User: The binder covers a patch of strands, loops and helices on a VRR-NUC domain-containing protein from Campylobacterales. What holds it there?

The target sequence, possibly one domain of the protein, is MSEQQIQKKIIDYLNRIGAYSVKTVATNRAGTPDILACLNGKFIAIEVKRPGGRVTPLQEHHINEIKKAGGIAFVAHSVDEVKQNLEELI

The starting minibinder, 94 residues long, is SKEAREQVLRFLEILEEVAKTNPEKFQPVFLQFLAKFIRENAGDEDMDEEAQSLILLMMRSMAELTRNDYGSDPEALLAFVERFRERFERILEQ

Computed backbone of the complex, before any changes:
Amino acid sequence: MSEQQIQKKIIDYLNRIGAYSVKTVATNRAGTPDILACLNGKFIAIEVKRPGGRVTPLQEHHINEIKKAGGIAFVAHSVDEVKQNLEELI
Amino acid sequence: SKEAREQVLRFLEILEEVAKTNPEKFQPVFLQFLAKFIRENAGDEDMDEEAQSLILLMMRSMAELTRNDYGSDPEALLAFVERFRERFERILEQ
């Protein structure tokens, strides 16, 4: 399954649970998250990777900065990982 | 870049208007602009340091916006816009 197919499934899931979500055009040079969303008063940022894919240092920097600011940010390889990371928010 | 700066300046005007007239739309508008800004400025081969700083500023500001529960209070939202403007201006001075 391509990274783009995983992103689409994640966005479909986020919409089903009531999040307002948008997709970015991710670039490794900027390290920006692939999916941004708002749900239940929380800013959510998701970096999508194929199974076995790993985060770059710049991607990790963005995730950490979002967490420090009070948002939710993580790496996901599947919709199930998104569900796990959002368990307490739902 | 000068184009990225102009995008943020126009966005500030939109945010002020939304805060005054449709404050419940403030968060979605901010989020949509952030995504659009990333799509337009992060797709280039050589993304400059200023654009990177602006993207990070907007992501941090979005997290602040949601965390602090300003709700639909126009005064609180306008104060948020002013703080964002000040931080934006500091980036331009670098």
């Amino acid at each position: 399954m391509s990274e783009q197919q995983i992103q689409k499934k994640i966005i479909d899931y986020l919409n089903r649970i009531g999040a307002y979500s948008v997709k970015t055009v991710a670039t490794n040079r900027a390290g920006t998250p692939d999916i941004l969303a708002c749900l239940n008063g929380k800013f959510i940022a998701i970096e999508v990777k194929r199974p076995g894919g790993r985060v770059t240092p710049l991607q990790e920097h963005h995730i950490n900065e979002i967490k420090k600011a009070g948002g939710i940010a993580f790496v996901a390889h599947s919709v199930d990982e998104v569900k796990q990371n959002l368990e307490e928010l739902i | 870049s000068k184009e990225a700066r102009e995008q943020v300046l126009r966005f500030l005007e939109i945010l002020e208007e939304v805060a005054k007239t449709n404050p419940e739309k403030f968060q979605p508008v901010f989020l949509q602009f952030l995504a659009k800004f990333i799509r337009e400025n992060a797709g280039d081969e050589d993304m400059d340091e200023e654009a990177q700083s602006l993207i990070l500023l907007m992501m941090r500001s979005m997290a602040e916006l949601t965390r602090n529960d300003y709700g639909s209070d126009p005064e609180a939202l306008l104060a948020f816009v002013e703080r964002f403007r000040e931080r934006f201006e500091r980036i331009l001075e670098q």

Expert: Its second and third helices lie on a largely hydrophobic surface that includes target Y20, V22, L36, F43 and I66. All structures and binding effects here, however believable, are computed rather than measured.

User: What happens with L31->M, A42->G, E45->L and L56->F together?

Expert: L31 sits against target Y20, V22, L36, A37 and F43, and A42 grazes T27 and A30. E45's backbone hydrogen-bonds to target R29, while L56 rests on H62 and E65. The design is strongly disfavored by the calculation. No reliable pose emerges, and no single change can be blamed.

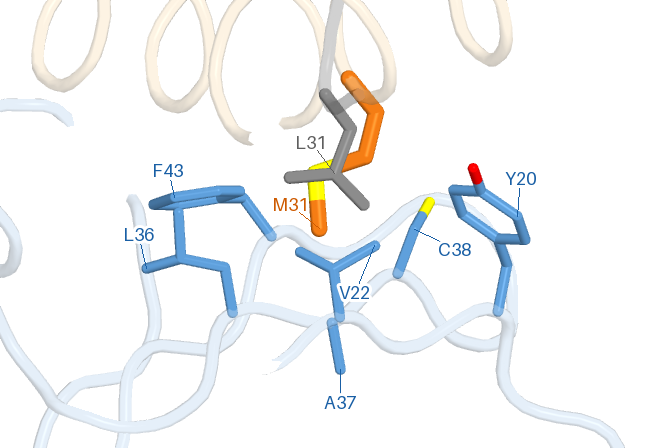
L31->M near target Y20, L36 and F43, with the old side chain gray, the new one orange and target residues blue. Each close-up shows one of several predicted models, with close polar atoms joined by dashes; the text goes by what most predictions agree on, which may be fewer bonds.

User: And T66->S, in the third helix?

Expert: T66 touches target K42 and F43 and hydrogen-bonds to the F43 backbone. The design comes out ahead in the prediction and becomes the parent. Serine keeps that bond and adds one from its own backbone to K42, while binder Q27 reaches target G41, though some contacts elsewhere disappear. Dropping the methyl group may let the helix settle against the strand.

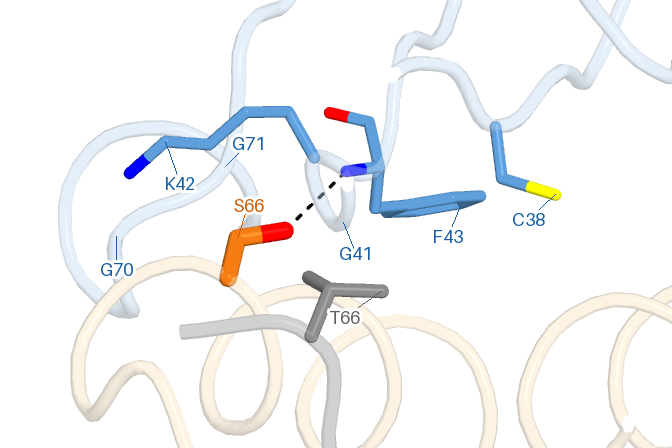
T66->S beside target K42 and F43.

User: What about A35->L with I38->K?

Expert: These second-helix residues cover target V22, and T24 and T32, respectively. The pair is predicted to diminish binding sharply, and the model cannot place the binder with confidence. Crowding at 35 or a buried charge at 38 could be responsible.

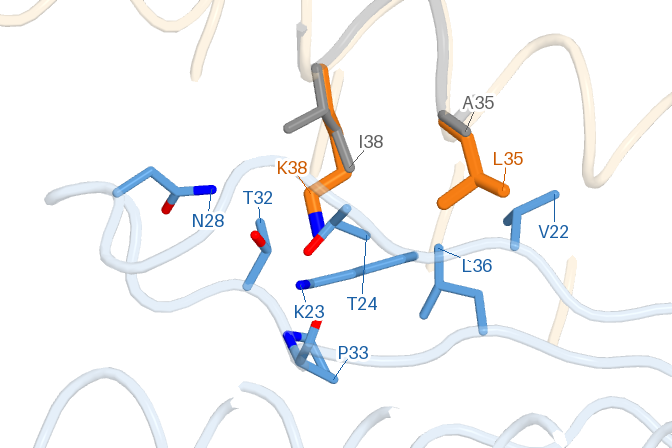
A35->L and I38->K, overlaid on the parent's pose, near target V22, T24 and T32.

User: How do M59->L and A63->G fare?

Expert: M59 lies against target P33, H62 and I66, and A63 against I66 and A69. This design is far superior by the score and is the new parent. L59 contacts target F43, H62 and I66, G63 only skims the surface, and binder L31 and R39 recover contacts with target F43 and K23. The helix may fit more snugly, but the changes share the credit.

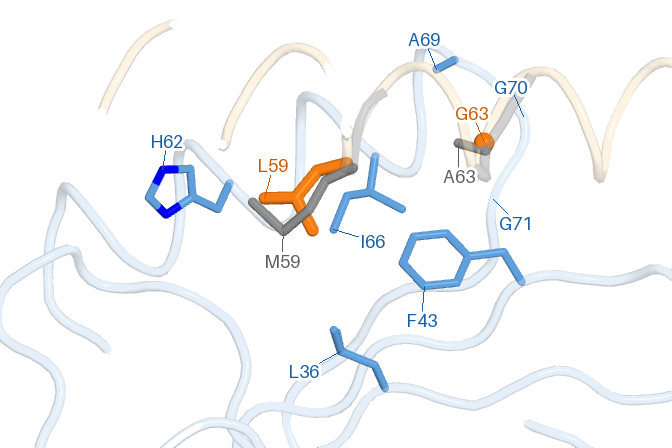
M59->L and A63->G among target F43, H62, I66 and A69.

User: What if Q32->N, R39->Q, L59->V and E64->K are combined?

Expert: Q32 and E64 only brush target Y20 and A69. R39 touches target V25 and bonds to the K23 backbone, and L59 meets F43, H62 and I66. The combination falls far behind in the prediction. N32 gains a hydrogen bond to Y20, but Q39 loses K23, V59 keeps only I66, and binder R67 loses its bonds to the target backbone. Valine's short reach is one plausible cause.

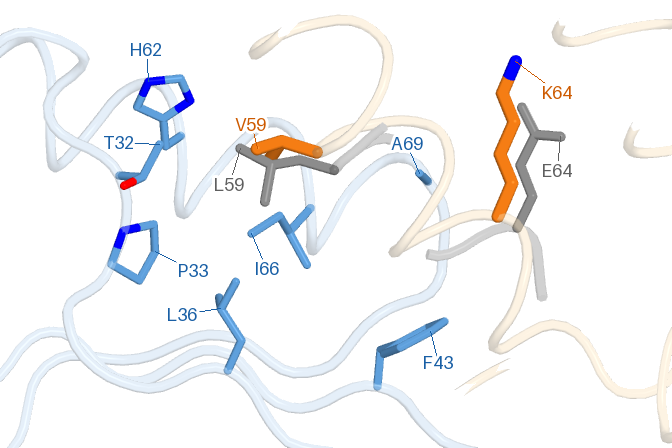
L59->V and E64->K near target F43, H62, I66 and A69.

User: And L31->V alone?

Expert: In the parent, L31 nestles among target Y20, L36, A37, C38 and F43. The design is much less likely to bind, by the model. Valine touches only F43, and binder L59 loses target H62. This hydrophobic site appears to need leucine's length.

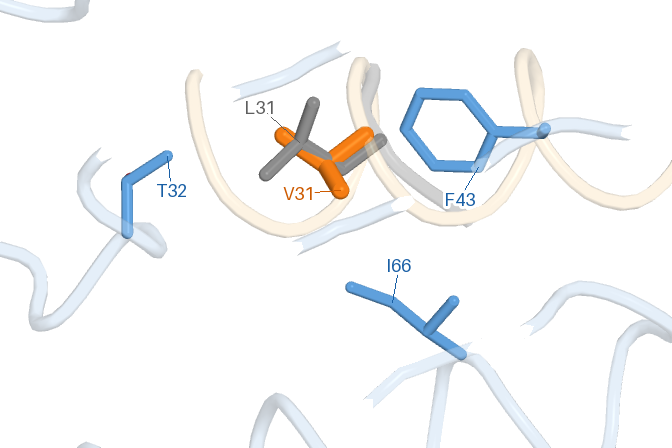
L31->V, with the old binder overlaid on the new pose, near target T32, F43 and I66.

User: What comes of Q32->Y, R39->I, G43->L and E64->Q?

Expert: R39 engages target K23 and V25, while Q32, G43 and E64 have glancing contact with Y20, R29 and A69, respectively. The design is far inferior by the score. Without a dependable pose, the contacts offer no explanation.

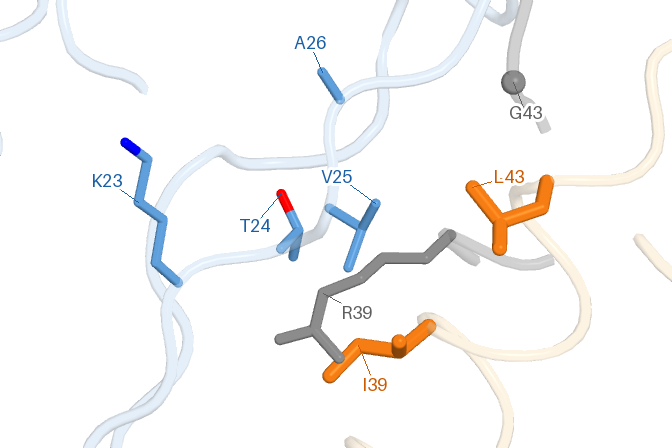
R39->I and G43->L beside target K23, V25 and A26.

User: How about Q27->I with S66->R?

Expert: Q27 touches target C38 and bonds to the G41 backbone, and S66 bonds to K42 and F43. The calculation heavily disfavors the pair and finds no convincing pose. Arginine may be too long where serine fits, though isoleucine also removes a hydrogen-bonding side chain.

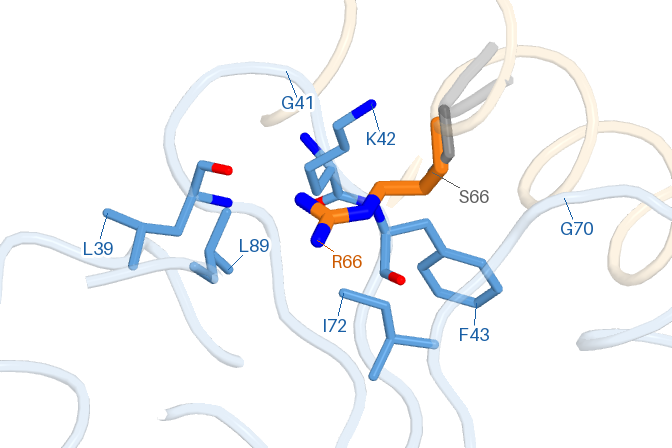
S66->R, overlaid on the parent's pose, near target G41, K42 and F43.

User: What does D44->E do?

Expert: D44, in a binder loop, hydrogen-bonds to target T27 and, through its backbone, to R29. The design comes out level in the prediction, so the parent stays. Glutamate merely grazes R29, suggesting those bonds contribute little.

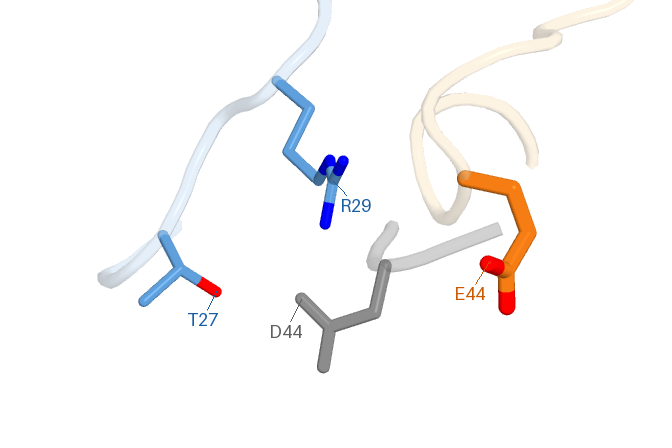
D44->E beside target T27 and R29.

User: And L34->I with G63->N?

Expert: L34 leans on target L36, and G63 lightly meets F43, I66 and A69 through G71. Predicted binding diminishes greatly, with no trustworthy pose. Asparagine may lack room, or isoleucine's branching may fit poorly against L36.

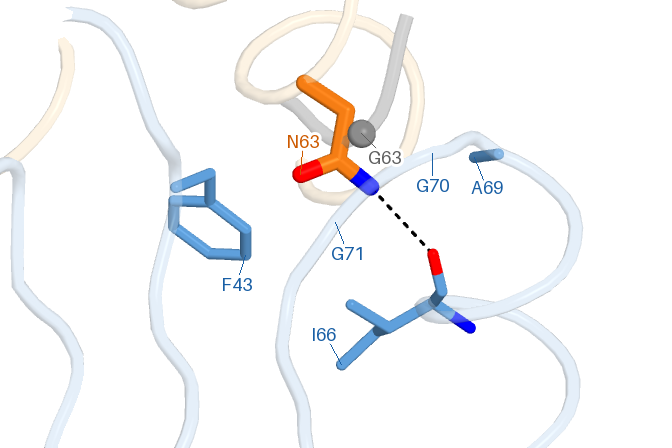
G63->N near target F43, I66 and A69.

User: What about Q32->K?

Expert: Q32 makes only faint contact with target Y20. The design is far less likely to bind, by the model, and its placement is uncertain. So light a contact does not explain the loss, though a charge beside this hydrophobic patch may be unwelcome.

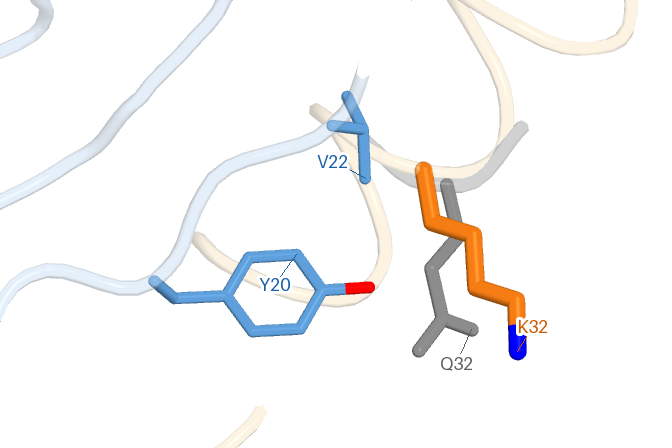
Q32->K, overlaid on the parent's pose, near target Y20 and V22.

User: How does A42->W fare?

Expert: A42, at the end of the second helix, skims target N28, R29 and A30. The change is strongly disfavored by the calculation. Tryptophan finds no real packing, while binder I38 loses target T24 and binder R67 loses its bond to K68. The bulky ring probably nudges the binder out of position.

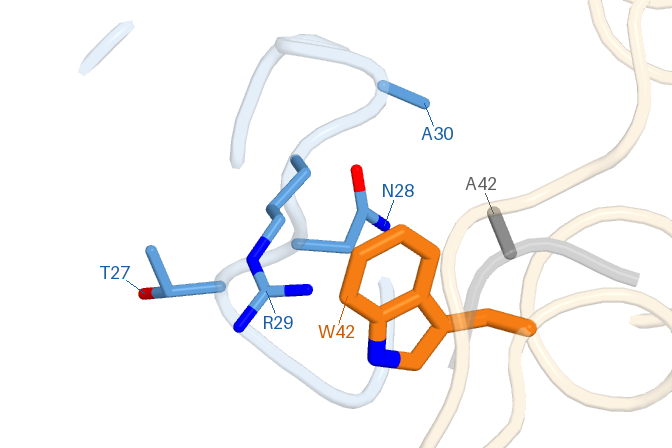
A42->W beside target N28, R29 and A30.

User: What of R39->L, L59->W, G63->H and R67->F?

Expert: R39 bonds to the target backbone at K23, and R67 at K68 and A69. L59 sits on target F43, H62 and I66, with G63 close by. The design lands far behind in the prediction, without a credible pose. Rings at 59 and 63 could overfill the interface, and neither L39 nor F67 has a hydrogen-bonding side chain.

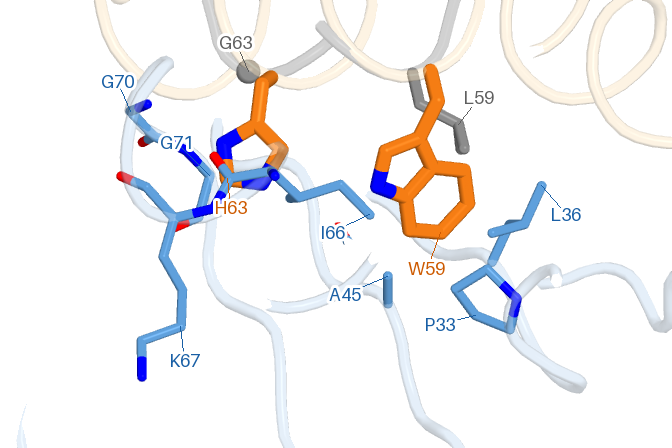
L59->W and G63->H, overlaid on the parent's pose, near target P33, H62 and I66.

User: And L59->I by itself?

Expert: L59 spans target F43, H62 and I66. The design is markedly inferior by the score. Isoleucine retains only I66, as valine does, and binder L56 loses target E65. Shape seems to matter here, since a side chain branching next to the backbone covers less of the site.

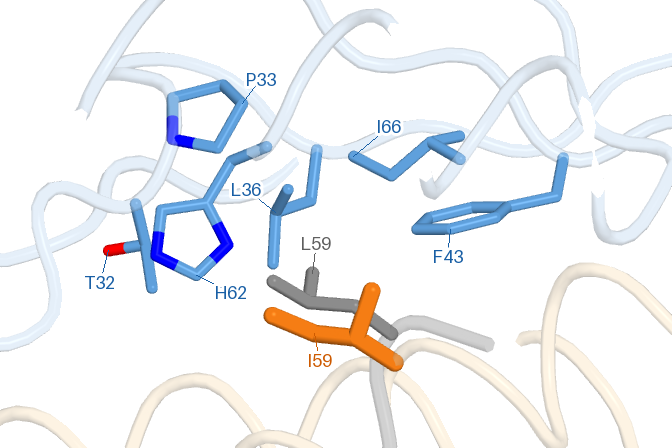
L59->I among target F43, H62 and I66.

User: What happens with I38->H and G63->S?

Expert: I38 covers target T24 and T32, while G63 just reaches the area around I66 and A69. The pair is predicted to diminish binding substantially. Yet H38 adds target V25, N28 and a hydrogen bond to T32, and S63 presses on I66 and A69, although binder R39 loses K23. The contacts hardly explain this, but burying polar groups may cost more than it returns.

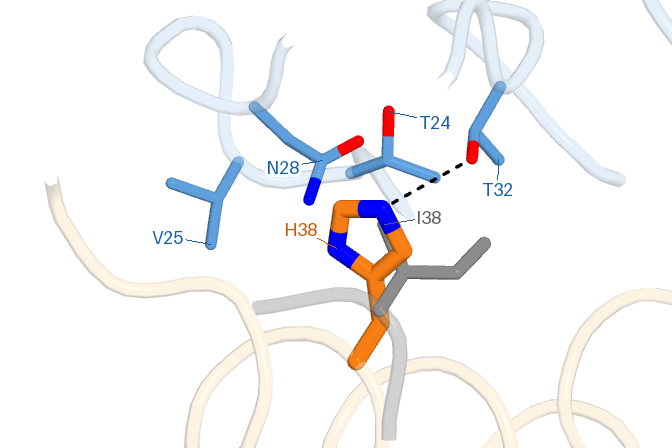
I38->H beside target T24, V25, N28 and T32.

User: How about L31->Q, R39->Y, E64->Q and R67->Q?

Expert: L31 occupies the site between target Y20 and F43, R39 and R67 bond to the target backbone, and E64 brushes A69. The design is much less likely to bind, by the model, and has no well-defined pose. Polar glutamine at 31 is a reasonable suspect, though it is not isolated.

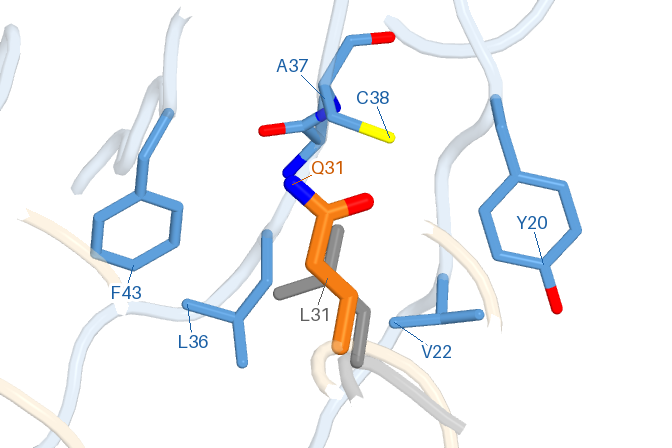
L31->Q, overlaid on the parent's pose, among target Y20, L36 and F43.

User: What about Q27->F, R39->H, D44->E and M62->G?

Expert: Q27 contacts target C38 and G41, R39 meets K23 and V25, D44 bonds to T27 and R29, and M62 rests on F43. The design is favored by the calculation and becomes the parent. F27 spreads over target C38, G41, K42 and F43, perhaps replacing the packing that G62 gives up. H39 keeps V25, and E44 only grazes T27. Binder A42 gains a backbone bond to target T27, R60 reaches E65, and L59 trades F43 for P33. No change earns the credit alone.

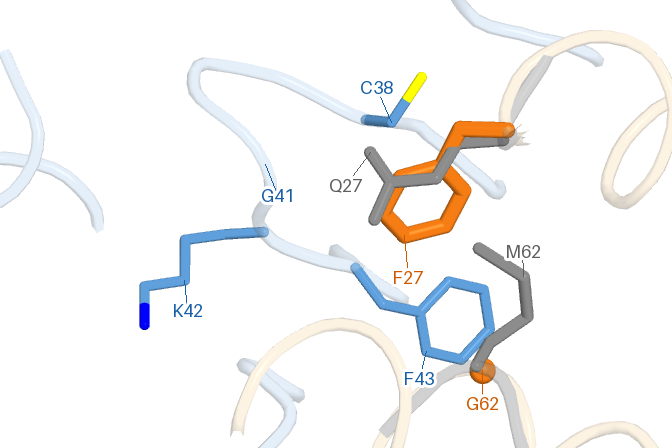
Q27->F and M62->G near target C38, G41, K42 and F43.

User: And L56->D?

Expert: L56 lies against target E65. The design is about equal by the score and is not kept. Aspartate hydrogen-bonds to target H61, but binder R60 loses its salt bridge to E65, so gain and loss may cancel.

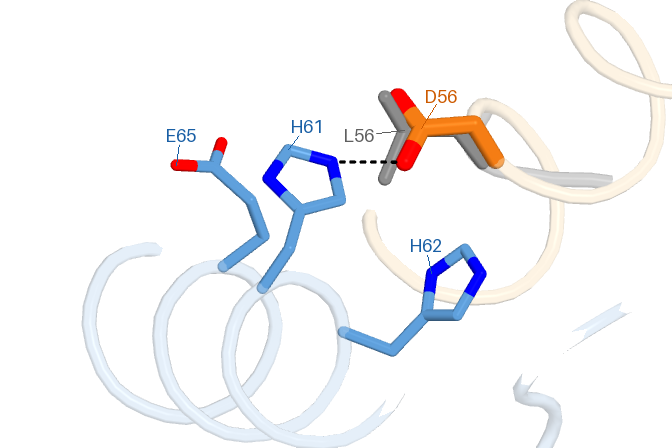
L56->D near target H61, H62 and E65.

User: What does G43->S do?

Expert: This loop glycine skims target V25, A26 and T27. Predicted binding is essentially unchanged, and the parent stands. Serine makes the same light contacts, with an added backbone bond from binder A42 to T27, so there seems to be room for a small side chain.

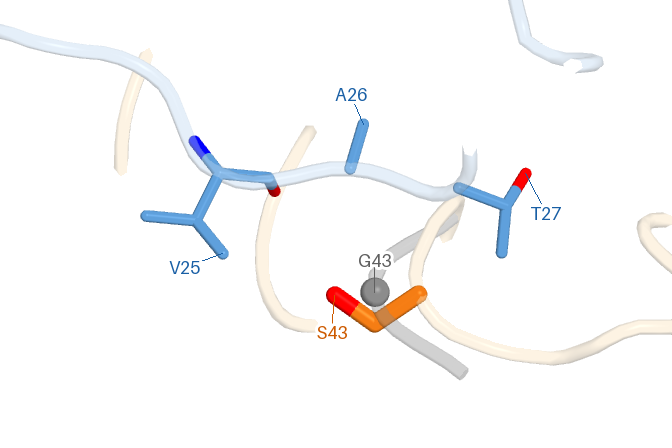
G43->S beside target V25, A26 and T27.

User: Which design is best overall, and what does this target want?

Expert: The best carries Q27->F, R39->H, D44->E, M59->L, M62->G, A63->G and T66->S. It comes out far ahead of the start in the prediction, with a confidently modelled interface.

Its sequence is SKEAREQVLRFLEILEEVAKTNPEKFFPVFLQFLAKFIHENAGEEDMDEEAQSLILLMLRSGGELSRNDYGSDPEALLAFVERFRERFERILEQ

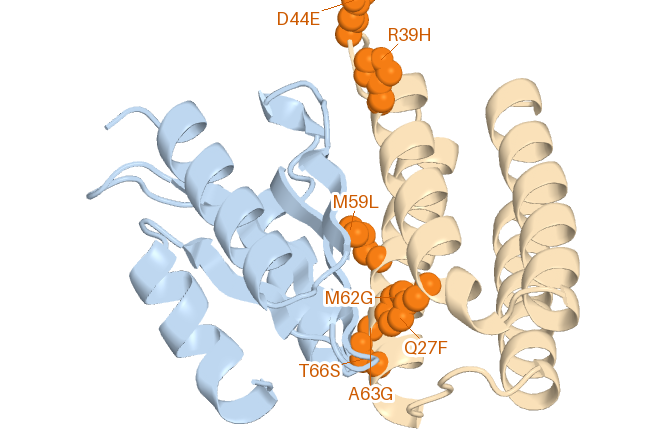
The final complex, with the target pale blue, the binder pale orange and side chains that differ from the start as orange spheres.

The predictions favor leucine at binder 31, against target Y20, L36 and F43, and at 59, against H62 and I66. Binder L34, A35 and I38 extend this nonpolar surface. Small residues suit the third helix, with serine at 66 and, as part of combined changes, glycine at 63 and at 62, the latter alongside phenylalanine at 27. Around the rim, binder Q32 bonds to target Y20, R67 to the K68 and A69 backbone, and D46 and R60 pair with R29 and E65.

Binder positions 43, 44 and 56 tolerate the single changes tried. The predictions argue against valine at 31, isoleucine at 59, lysine at 32 and tryptophan at 42. Less certainly, they also disfavor polar residues at 31 or 38 and larger ones at 63 or 66.